Questions about a nanobody for an Adhaeribacter DUF465 protein

The target is a DUF465 domain-containing protein from Adhaeribacter, possibly a single domain of it: MDKHAKLKELREHLAAFEEETQENNREVAAICQRMLDGKVYGDEANVISQKNSRLKSLEELKIKKRREIKEVESSLQQPLFKS

The starting nanobody, numbered sequentially along the chain, is: EVQLVESGGGLVQPGGSLRLSCAASDYTFGAGWMGWYRQAPGKGREFVAAITSNGRTGYADSVKGRFTISRDNSKNTVYLQMNSLRAEDTAVYYCAALITEDPAYFYWGQGTQVTVSS

A model of the two together, with the target as the first chain:
């Protein structure tokens, strides 16, 4: 796979992780606001815990993906005539 | 790291009363929501009662009218007054606190045993 095609693929994966992160953050914020307003008392602890676990995994995936992107970018900028 | 420490559990007769307490280890800990869950043998953890920093309360239907939750924000402590206890209230009671700083997270206590038995 040529390095420009690989870089595009990696950036698309990162963007998908970023979108999922934003959606999860919005969902947690909405649940927390309802709880702080005294409106809901049920299984919110379990729901927030599950979403926080996913958010932690997403951060790890984004870090790994950013590292892969940096490695490919660096290989594209390497001087060809350096001996 | 915040620690929640429960106290006040024990053995009590049906119809008796207990008062549970839960204190957070760091009083600058800004929990907007504190509450109690319980877990009976062989069952999942279920919601009991909660109180917001503004004093709004909520209760599970099974405890309404018998349990009262209260909060002392100056001590970062939540209390559960349990009256008219029944055998069905036998469980480990867990304190919980919601922190809404990024990320939002529940902190759990270690639990205190409440046993209602003749």
């Amino acid at each position: 796979m040529d390095k420009h095609a690989k870089l595009k693929e990696l950036r698309e994966h990162l963007a998908a992780f970023e979108e999922e992160t934003q959606e999860n953050n919005r969902e947690v914020a909405a649940i927390c606001q309802r709880m702080l307003d005294g409106k809901v008392y049920g299984d919110e602890a379990n729901v927030i815990s599950q979403k926080n676990s996913r958010l932690k995994s997403l951060e790890e995936l984004k870090i790994k993906k950013r590292r892969e992107i940096k490695e490919v970018e660096s290989s594209l900028q390497q001087p060809l005539f350096k001996s | 790291e915040v620690q929640l420490v429960e106290s006040g559990g024990g053995l009590v007769q049906p119809g008796g009363s207990l008062r549970l307490s839960c204190a957070a280890s760091d009083y600058t800990f800004g929990a907007g929501w504190m509450g109690w869950y319980r877990q009976a043998p062989g069952k999942g953890r279920e919601f009991v009662a909660a109180i917001t920093s503004n004093g709004r309360t909520g209760y599970a239907d099974s405890v309404k009218g018998r349990f009262t939750i209260s909060r002392d924000n100056s001590k970062n402590t939540v209390y559960l007054q349990m009256n008219s206890l029944r055998a069905e209230d036998t469980a480990v009671y867990y304190c919980a606190a919601l922190i809404t700083e990024d990320p939002a997270y529940f902190y759990w206590g270690q639990g205190t045993q409440v046993t209602v038995s003749s």

Every structure and binding outcome here comes from a computer prediction, and none is measured.

If Phe106Gly were adopted, would it be worth keeping? No, predicted binding declines relative to the starting design. In the binder's CDR3, Phe106 rests against the target's Met35, Ala45 and Ile48. Glycine offers no side chain to cover this hydrophobic patch and makes the loop more flexible. Either effect could matter, but the mutant cannot be placed on the target with confidence.

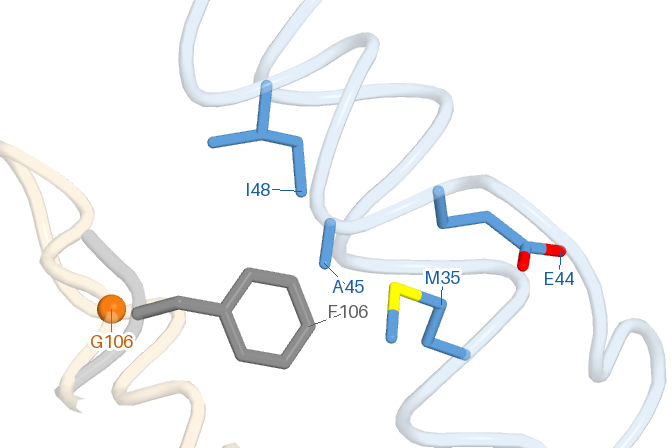
Phe106Gly overlaid on the earlier pose near target Met35, Ala45 and Ile48, with the old side chain gray, the new one orange and target residues blue. Here and below, any dashes link polar atoms that lie close in one sampled model; the text goes by what most predictions agree on, which may be fewer bonds.

Is it true that Tyr105Trp + Phe106Ile would impair recognition of the target? No, predicted recognition improves greatly, and this pair of CDR3 mutations becomes the running best. Trp105 lies against the target's Asn52, as the tyrosine did. Ile106 gives up target Met35, keeps Ala45 and Ile48, and adds a backbone hydrogen bond to Asn52.

Elsewhere, binder Tyr37 gains a hydrogen bond to the backbone of target Ala45, the backbone of binder Arg45 bonds to target Asn46, and binder Ala104 meets target Cys32. The nanobody may be seating more closely, though the credit cannot be divided between the mutations.

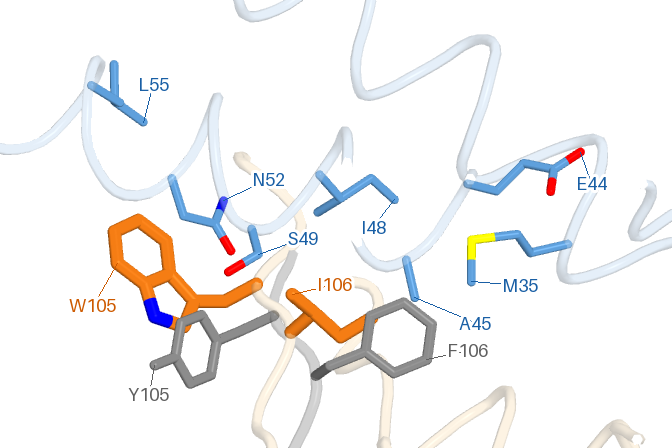
Tyr105Trp + Phe106Ile beside target Met35, Ala45, Ile48, Asn52 and Leu55.

Can I order Trp105Thr + Ile106Phe without worrying about losing binding? No, binding is expected to drop sharply, and no reliable pose emerges. The mutant trades the broad ring on target Asn52 for a small polar side chain, and restores phenylalanine where isoleucine fitted against target Ala45 and Ile48. The starting design holds a pose with Phe106, which casts suspicion on the threonine, although both mutations may contribute to the drop.

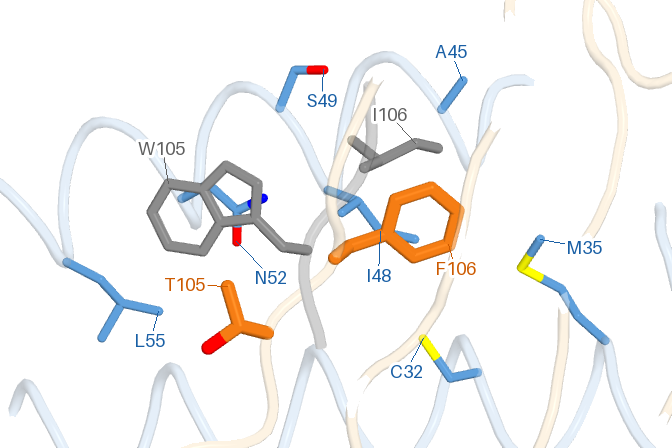
Trp105Thr + Ile106Phe near target Met35, Ala45, Ile48 and Asn52.

Would Leu98Phe be worth keeping? No, predicted binding declines steeply. Leu98 in CDR3 nestles against the target's Cys32 and Met35, while the phenylalanine mutant has no dependable placement. Both side chains are hydrophobic, so the likely difficulty is that a larger, rigid ring does not fit where leucine does.

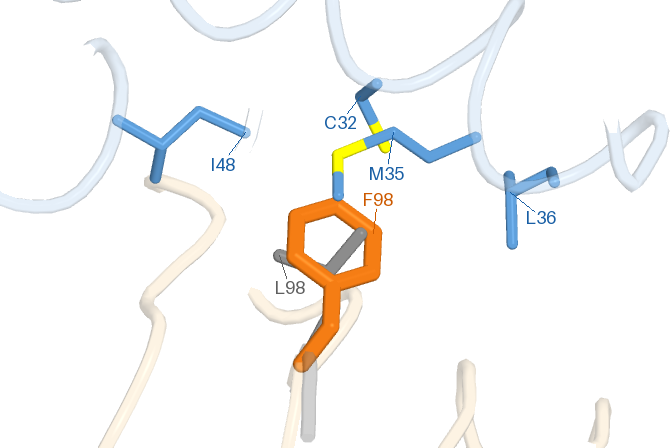
Leu98Phe near target Cys32, Met35, Leu36 and Ile48.

Would Thr52Leu impair recognition? No, modelled recognition improves, and the mutation joins the running best. Thr52 in CDR2 only grazes the target's Met35, Leu36 and Gly38. Leucine settles against Leu36, and the side chain of binder Arg45 gains a hydrogen bond to target Asn46. A longer, nonpolar side chain plausibly suits this greasy stretch of helix better than a short one bearing a hydroxyl.

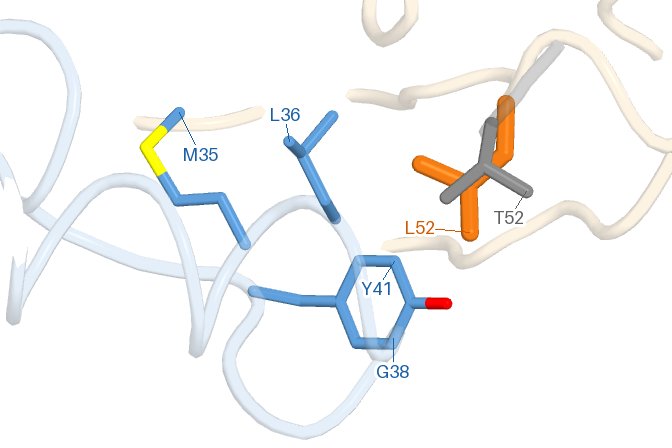
Thr52Leu beside target Met35, Leu36, Gly38 and Tyr41.

Can I order Trp105Lys and count on binding to hold? No, predicted binding falls heavily, leaving no trustworthy pose. In the running best, Trp105 spreads over the target's Asn52, Leu55 and Lys56. Lysine lacks that flat surface and would bring a positive charge close to target Lys56, so lost packing and repulsion are both plausible causes.

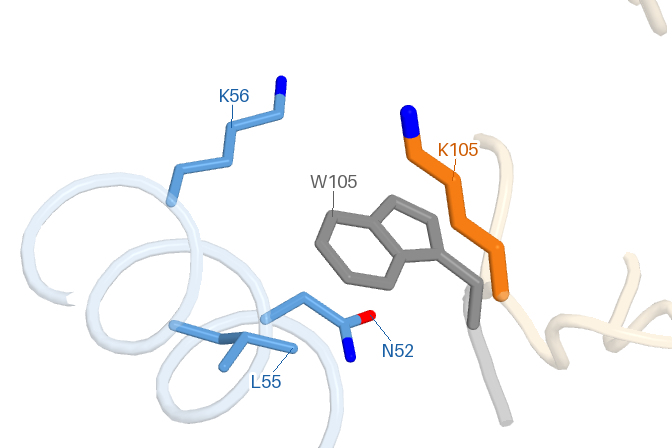
Trp105Lys overlaid on the earlier pose near target Asn52, Leu55 and Lys56.

If Leu52Ser were adopted, would it deserve to stay? No, computed binding is much weaker. Serine still touches target Leu36, but the pose shifts, and binder Pro103 loses its contact with target Leu55. A small polar residue here may support the binder too poorly, with effects reaching as far as CDR3.

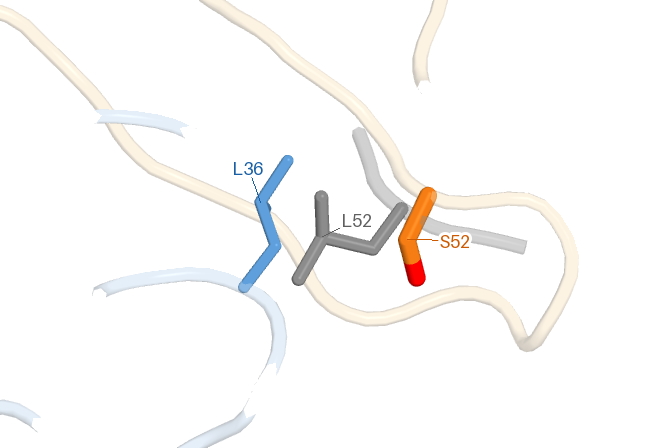
Leu52Ser beside target Leu36, with the earlier binder overlaid on the new pose.

Is it true that Ala50Val would impair recognition? Yes, predicted recognition suffers badly. Ala50 in CDR2 sits against the target's Tyr41, whereas valine loses that contact and only brushes target Met35 and Val40. Binder Arg56 loses its hydrogen bond to the backbone of target Asp37, and binder Ala104 leaves target Cys32. Binder Leu98 exchanges target Leu36 for Ile48. There seems to be too little room beside the tyrosine for valine's extra methyl groups.

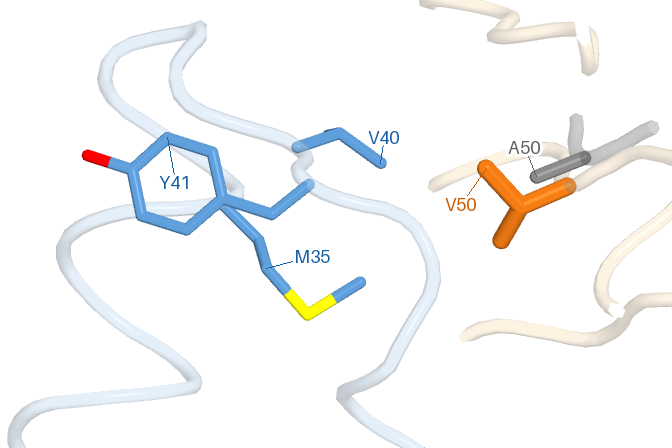
Ala50Val near target Met35, Val40 and Tyr41.

Can I order Gly32Phe without risking binding? No, binding is expected to drop a long way. Binder Gly32 in CDR1 makes only glancing contact with target Leu36. Phenylalanine reaches target Met35 and Ile48, but with the nanobody in a different pose. The ring probably cannot be housed in the earlier arrangement, so its contacts come at that arrangement's expense.

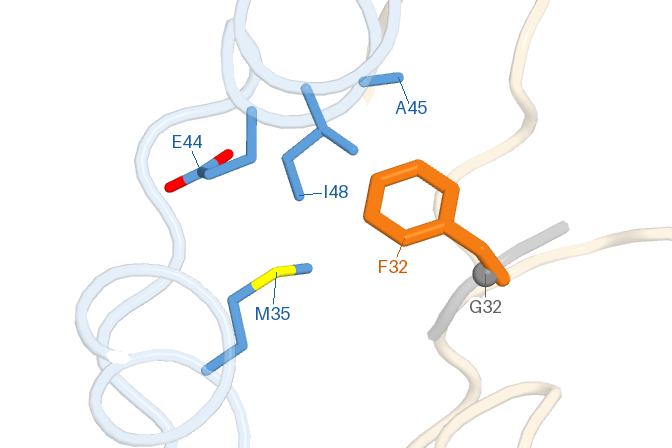
Gly32Phe near target Met35, Glu44, Ala45 and Ile48, with the earlier binder overlaid on the new pose.

Would Gly32Ile + Gly58His be worth keeping? No, predicted binding declines. In CDR1, Ile32 presses on target Leu36, which the glycine only skimmed. In CDR2, His58 meets target Gly38, replacing a faint contact with target Tyr41. Meanwhile binder Leu98 loses target Leu36, and binder Ala104 loses target Cys32. The added bulk may displace CDR3, though neither mutation can be blamed alone.

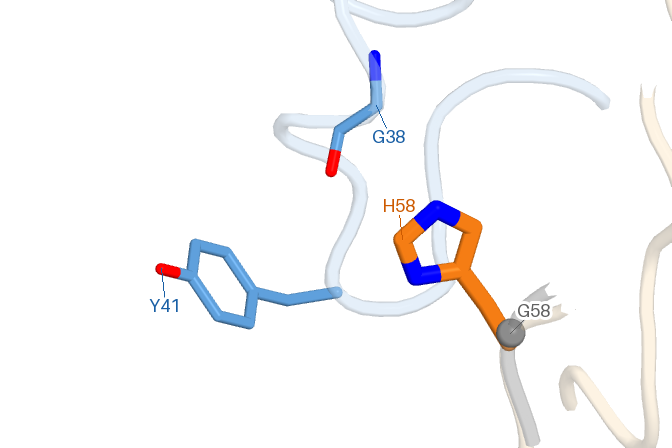
The Gly58His mutation of this pair, beside target Gly38 and Tyr41.

Would Ala104Pro impair recognition? No, predicted recognition improves, and the running best takes on this mutation. Like alanine, proline at this CDR3 position touches target Cys32 and makes a backbone hydrogen bond to target Asn52. Its ring also reaches target Val28. The extra hydrophobic contact is a likely benefit, and a second proline beside binder Pro103 may stiffen the loop in a useful shape.

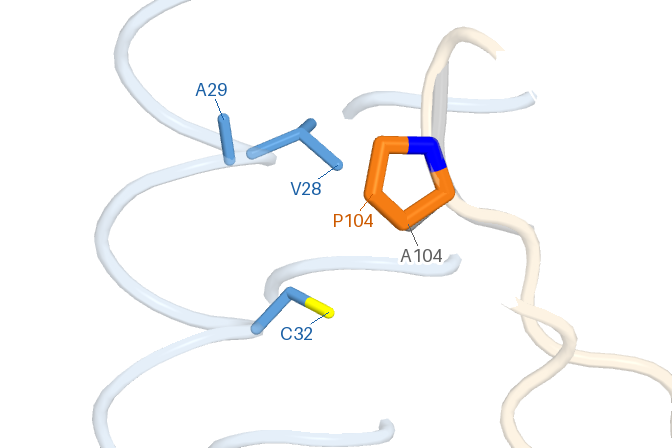
Ala104Pro beside target Val28, Ala29 and Cys32.

Can I order Leu52Phe without worrying about binding? No, modelled binding drops. Phenylalanine keeps the contact with target Leu36 and adds target Met35 and Tyr41, so the contacts alone do not explain the loss. The ring may be too bulky to sit comfortably here, even though it touches more of the target.

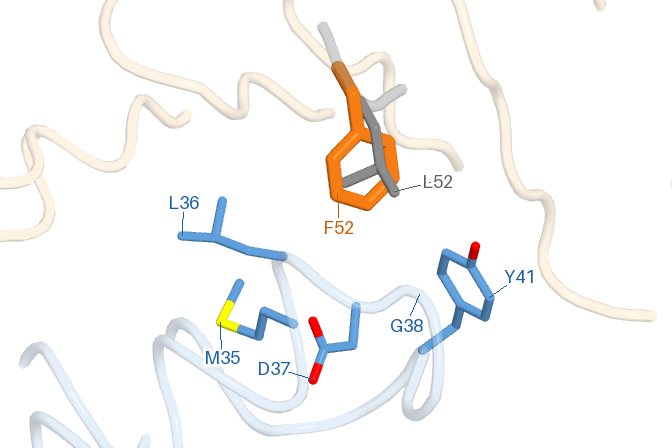
Leu52Phe beside target Met35, Leu36, Gly38 and Tyr41.

If Trp105Phe were adopted, would it be worth keeping? No, predicted binding weakens. Tryptophan now lies on the target's Asn52 and Lys56, while phenylalanine makes only light contact with target Ile48 and Asn52. Binder Pro103 also loses target Asn25 and Leu55, and binder Leu52 loses target Leu36. Together with the lysine and threonine mutants, this suggests that the site needs a broad ring, and that being aromatic is not enough.

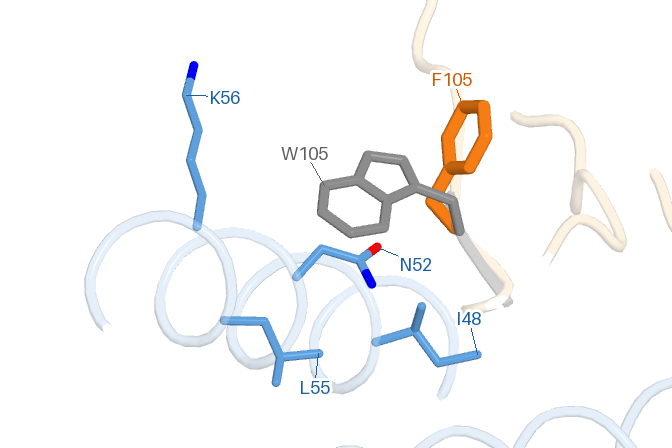
Trp105Phe near target Ile48, Asn52, Leu55 and Lys56.

Is it true that Trp33Phe would impair recognition? Yes, computed recognition is poorer. Trp33 in CDR1 bridges the target's Met35 and Ala45. Phenylalanine keeps Met35 but trades Ala45 for Tyr41. Binder Tyr37 loses both its hydrogen bond to the backbone of target Ala45 and its contact with target Asn46, and binder Arg56 no longer bonds to the backbone of target Gly38. The larger ring may set a spacing that allows these neighboring interactions.

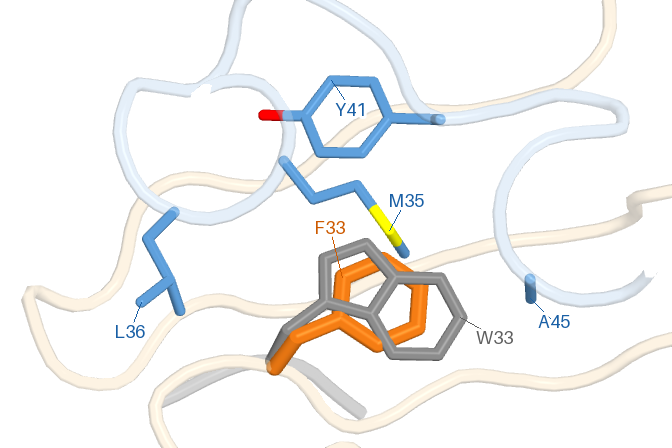
Trp33Phe near target Met35, Leu36, Tyr41 and Ala45.

Can I order Trp33Ile and expect binding to hold? No, predicted binding drops. Isoleucine touches target Met35 and Leu36 but no longer reaches Ala45. Binder Thr100 gains a contact with target Leu36, yet binder Tyr37 loses its hydrogen bonds to the backbone of target Gly42 and Ala45, along with its packing against Asn46. As with phenylalanine, a smaller hydrophobic residue seems to leave the framework less well seated.

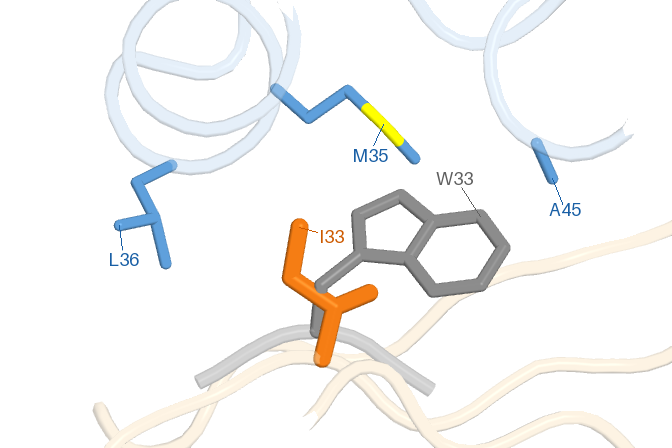
Trp33Ile near target Met35, Leu36 and Ala45.

Would Leu52Ile be worth adopting? Not especially; predicted binding barely changes, and the running best keeps leucine. Isoleucine only skims the target's Met35, Leu36, Asp37 and Gly38, where leucine rests firmly on Leu36. Since threonine, serine and phenylalanine all fare worse than leucine, a medium-sized nonpolar side chain appears to matter more than that particular contact.

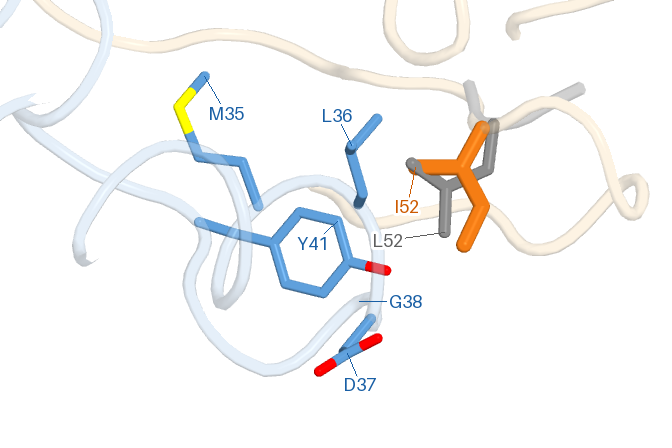
Leu52Ile beside target Met35, Leu36, Asp37 and Gly38.

Would Ile106Thr impair recognition? Yes, predicted recognition declines. Threonine preserves the backbone hydrogen bond to target Asn52 but loses the packing against target Ala45 and Ile48. A new contact between binder Trp108 and target Asn46 does not make up for it. Threonine branches as isoleucine does, but is shorter and polar, which supports the idea that this patch needs hydrophobic cover.

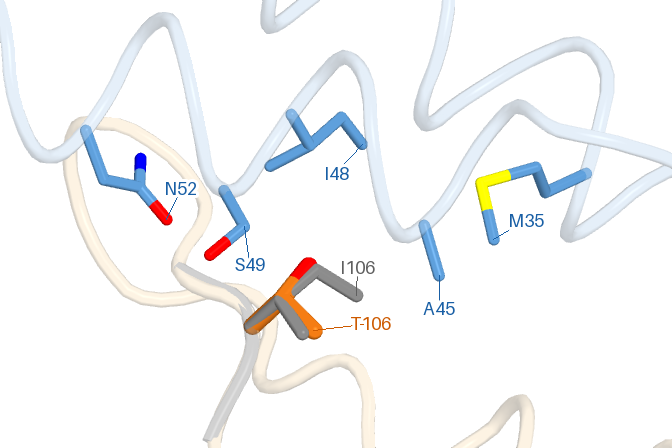
Ile106Thr near target Met35, Ala45, Ile48 and Asn52.

Which design is best overall? It carries Thr52Leu + Ala104Pro + Tyr105Trp + Phe106Ile, and is predicted to bind far better than the start, with a confidently modelled interface: EVQLVESGGGLVQPGGSLRLSCAASDYTFGAGWMGWYRQAPGKGREFVAAILSNGRTGYADSVKGRFTISRDNSKNTVYLQMNSLRAEDTAVYYCAALITEDPPWIYWGQGTQVTVSS

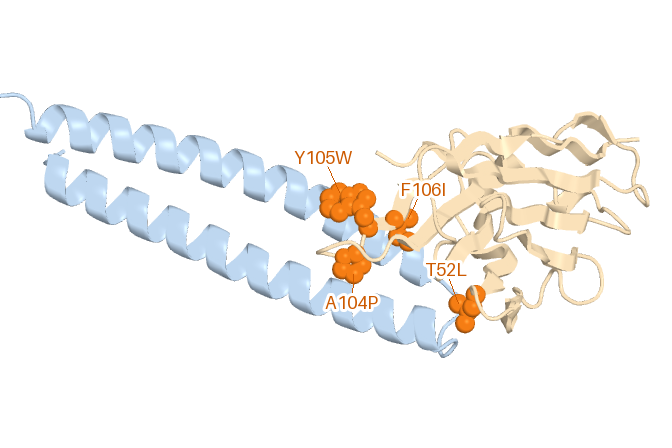
The whole final complex, with the target pale blue, the binder pale orange and the side chains that differ from the start as orange spheres.

What does this target want from a binder? The predictions favor closely fitted hydrophobic side chains against its helices. In the binder's CDR3, that means Leu98 on target Cys32, Met35 and Leu36, Pro104 on target Val28 and Cys32, and Ile106 on target Ala45 and Ile48. The backbones of binder residues 104 and 106 bond to target Asn52. Broad tryptophan rings are favored at binder position 105, over target Asn52 and Lys56, and at position 33, across target Met35 and Ala45. Binder position 52 does best with leucine or isoleucine near target Leu36, and position 50 with a small alanine against target Tyr41.

Around these, the modelled interface uses binder Tyr37 and Arg56 to hydrogen-bond to the target backbone, Arg45 to bond to target Asn46, Trp108 to bond to target Ser49, and Phe47 to cover target Tyr41 and Gly42, though none of these binder residues is varied here.

The predictions argue against extra bulk at binder positions 32, 50 and 98, a phenylalanine or small polar residue at 52, glycine or threonine at 106, and smaller replacements for either favored tryptophan, especially lysine at 105. Touching more of the target is no advantage in itself, particularly when it disturbs the contacts already in place.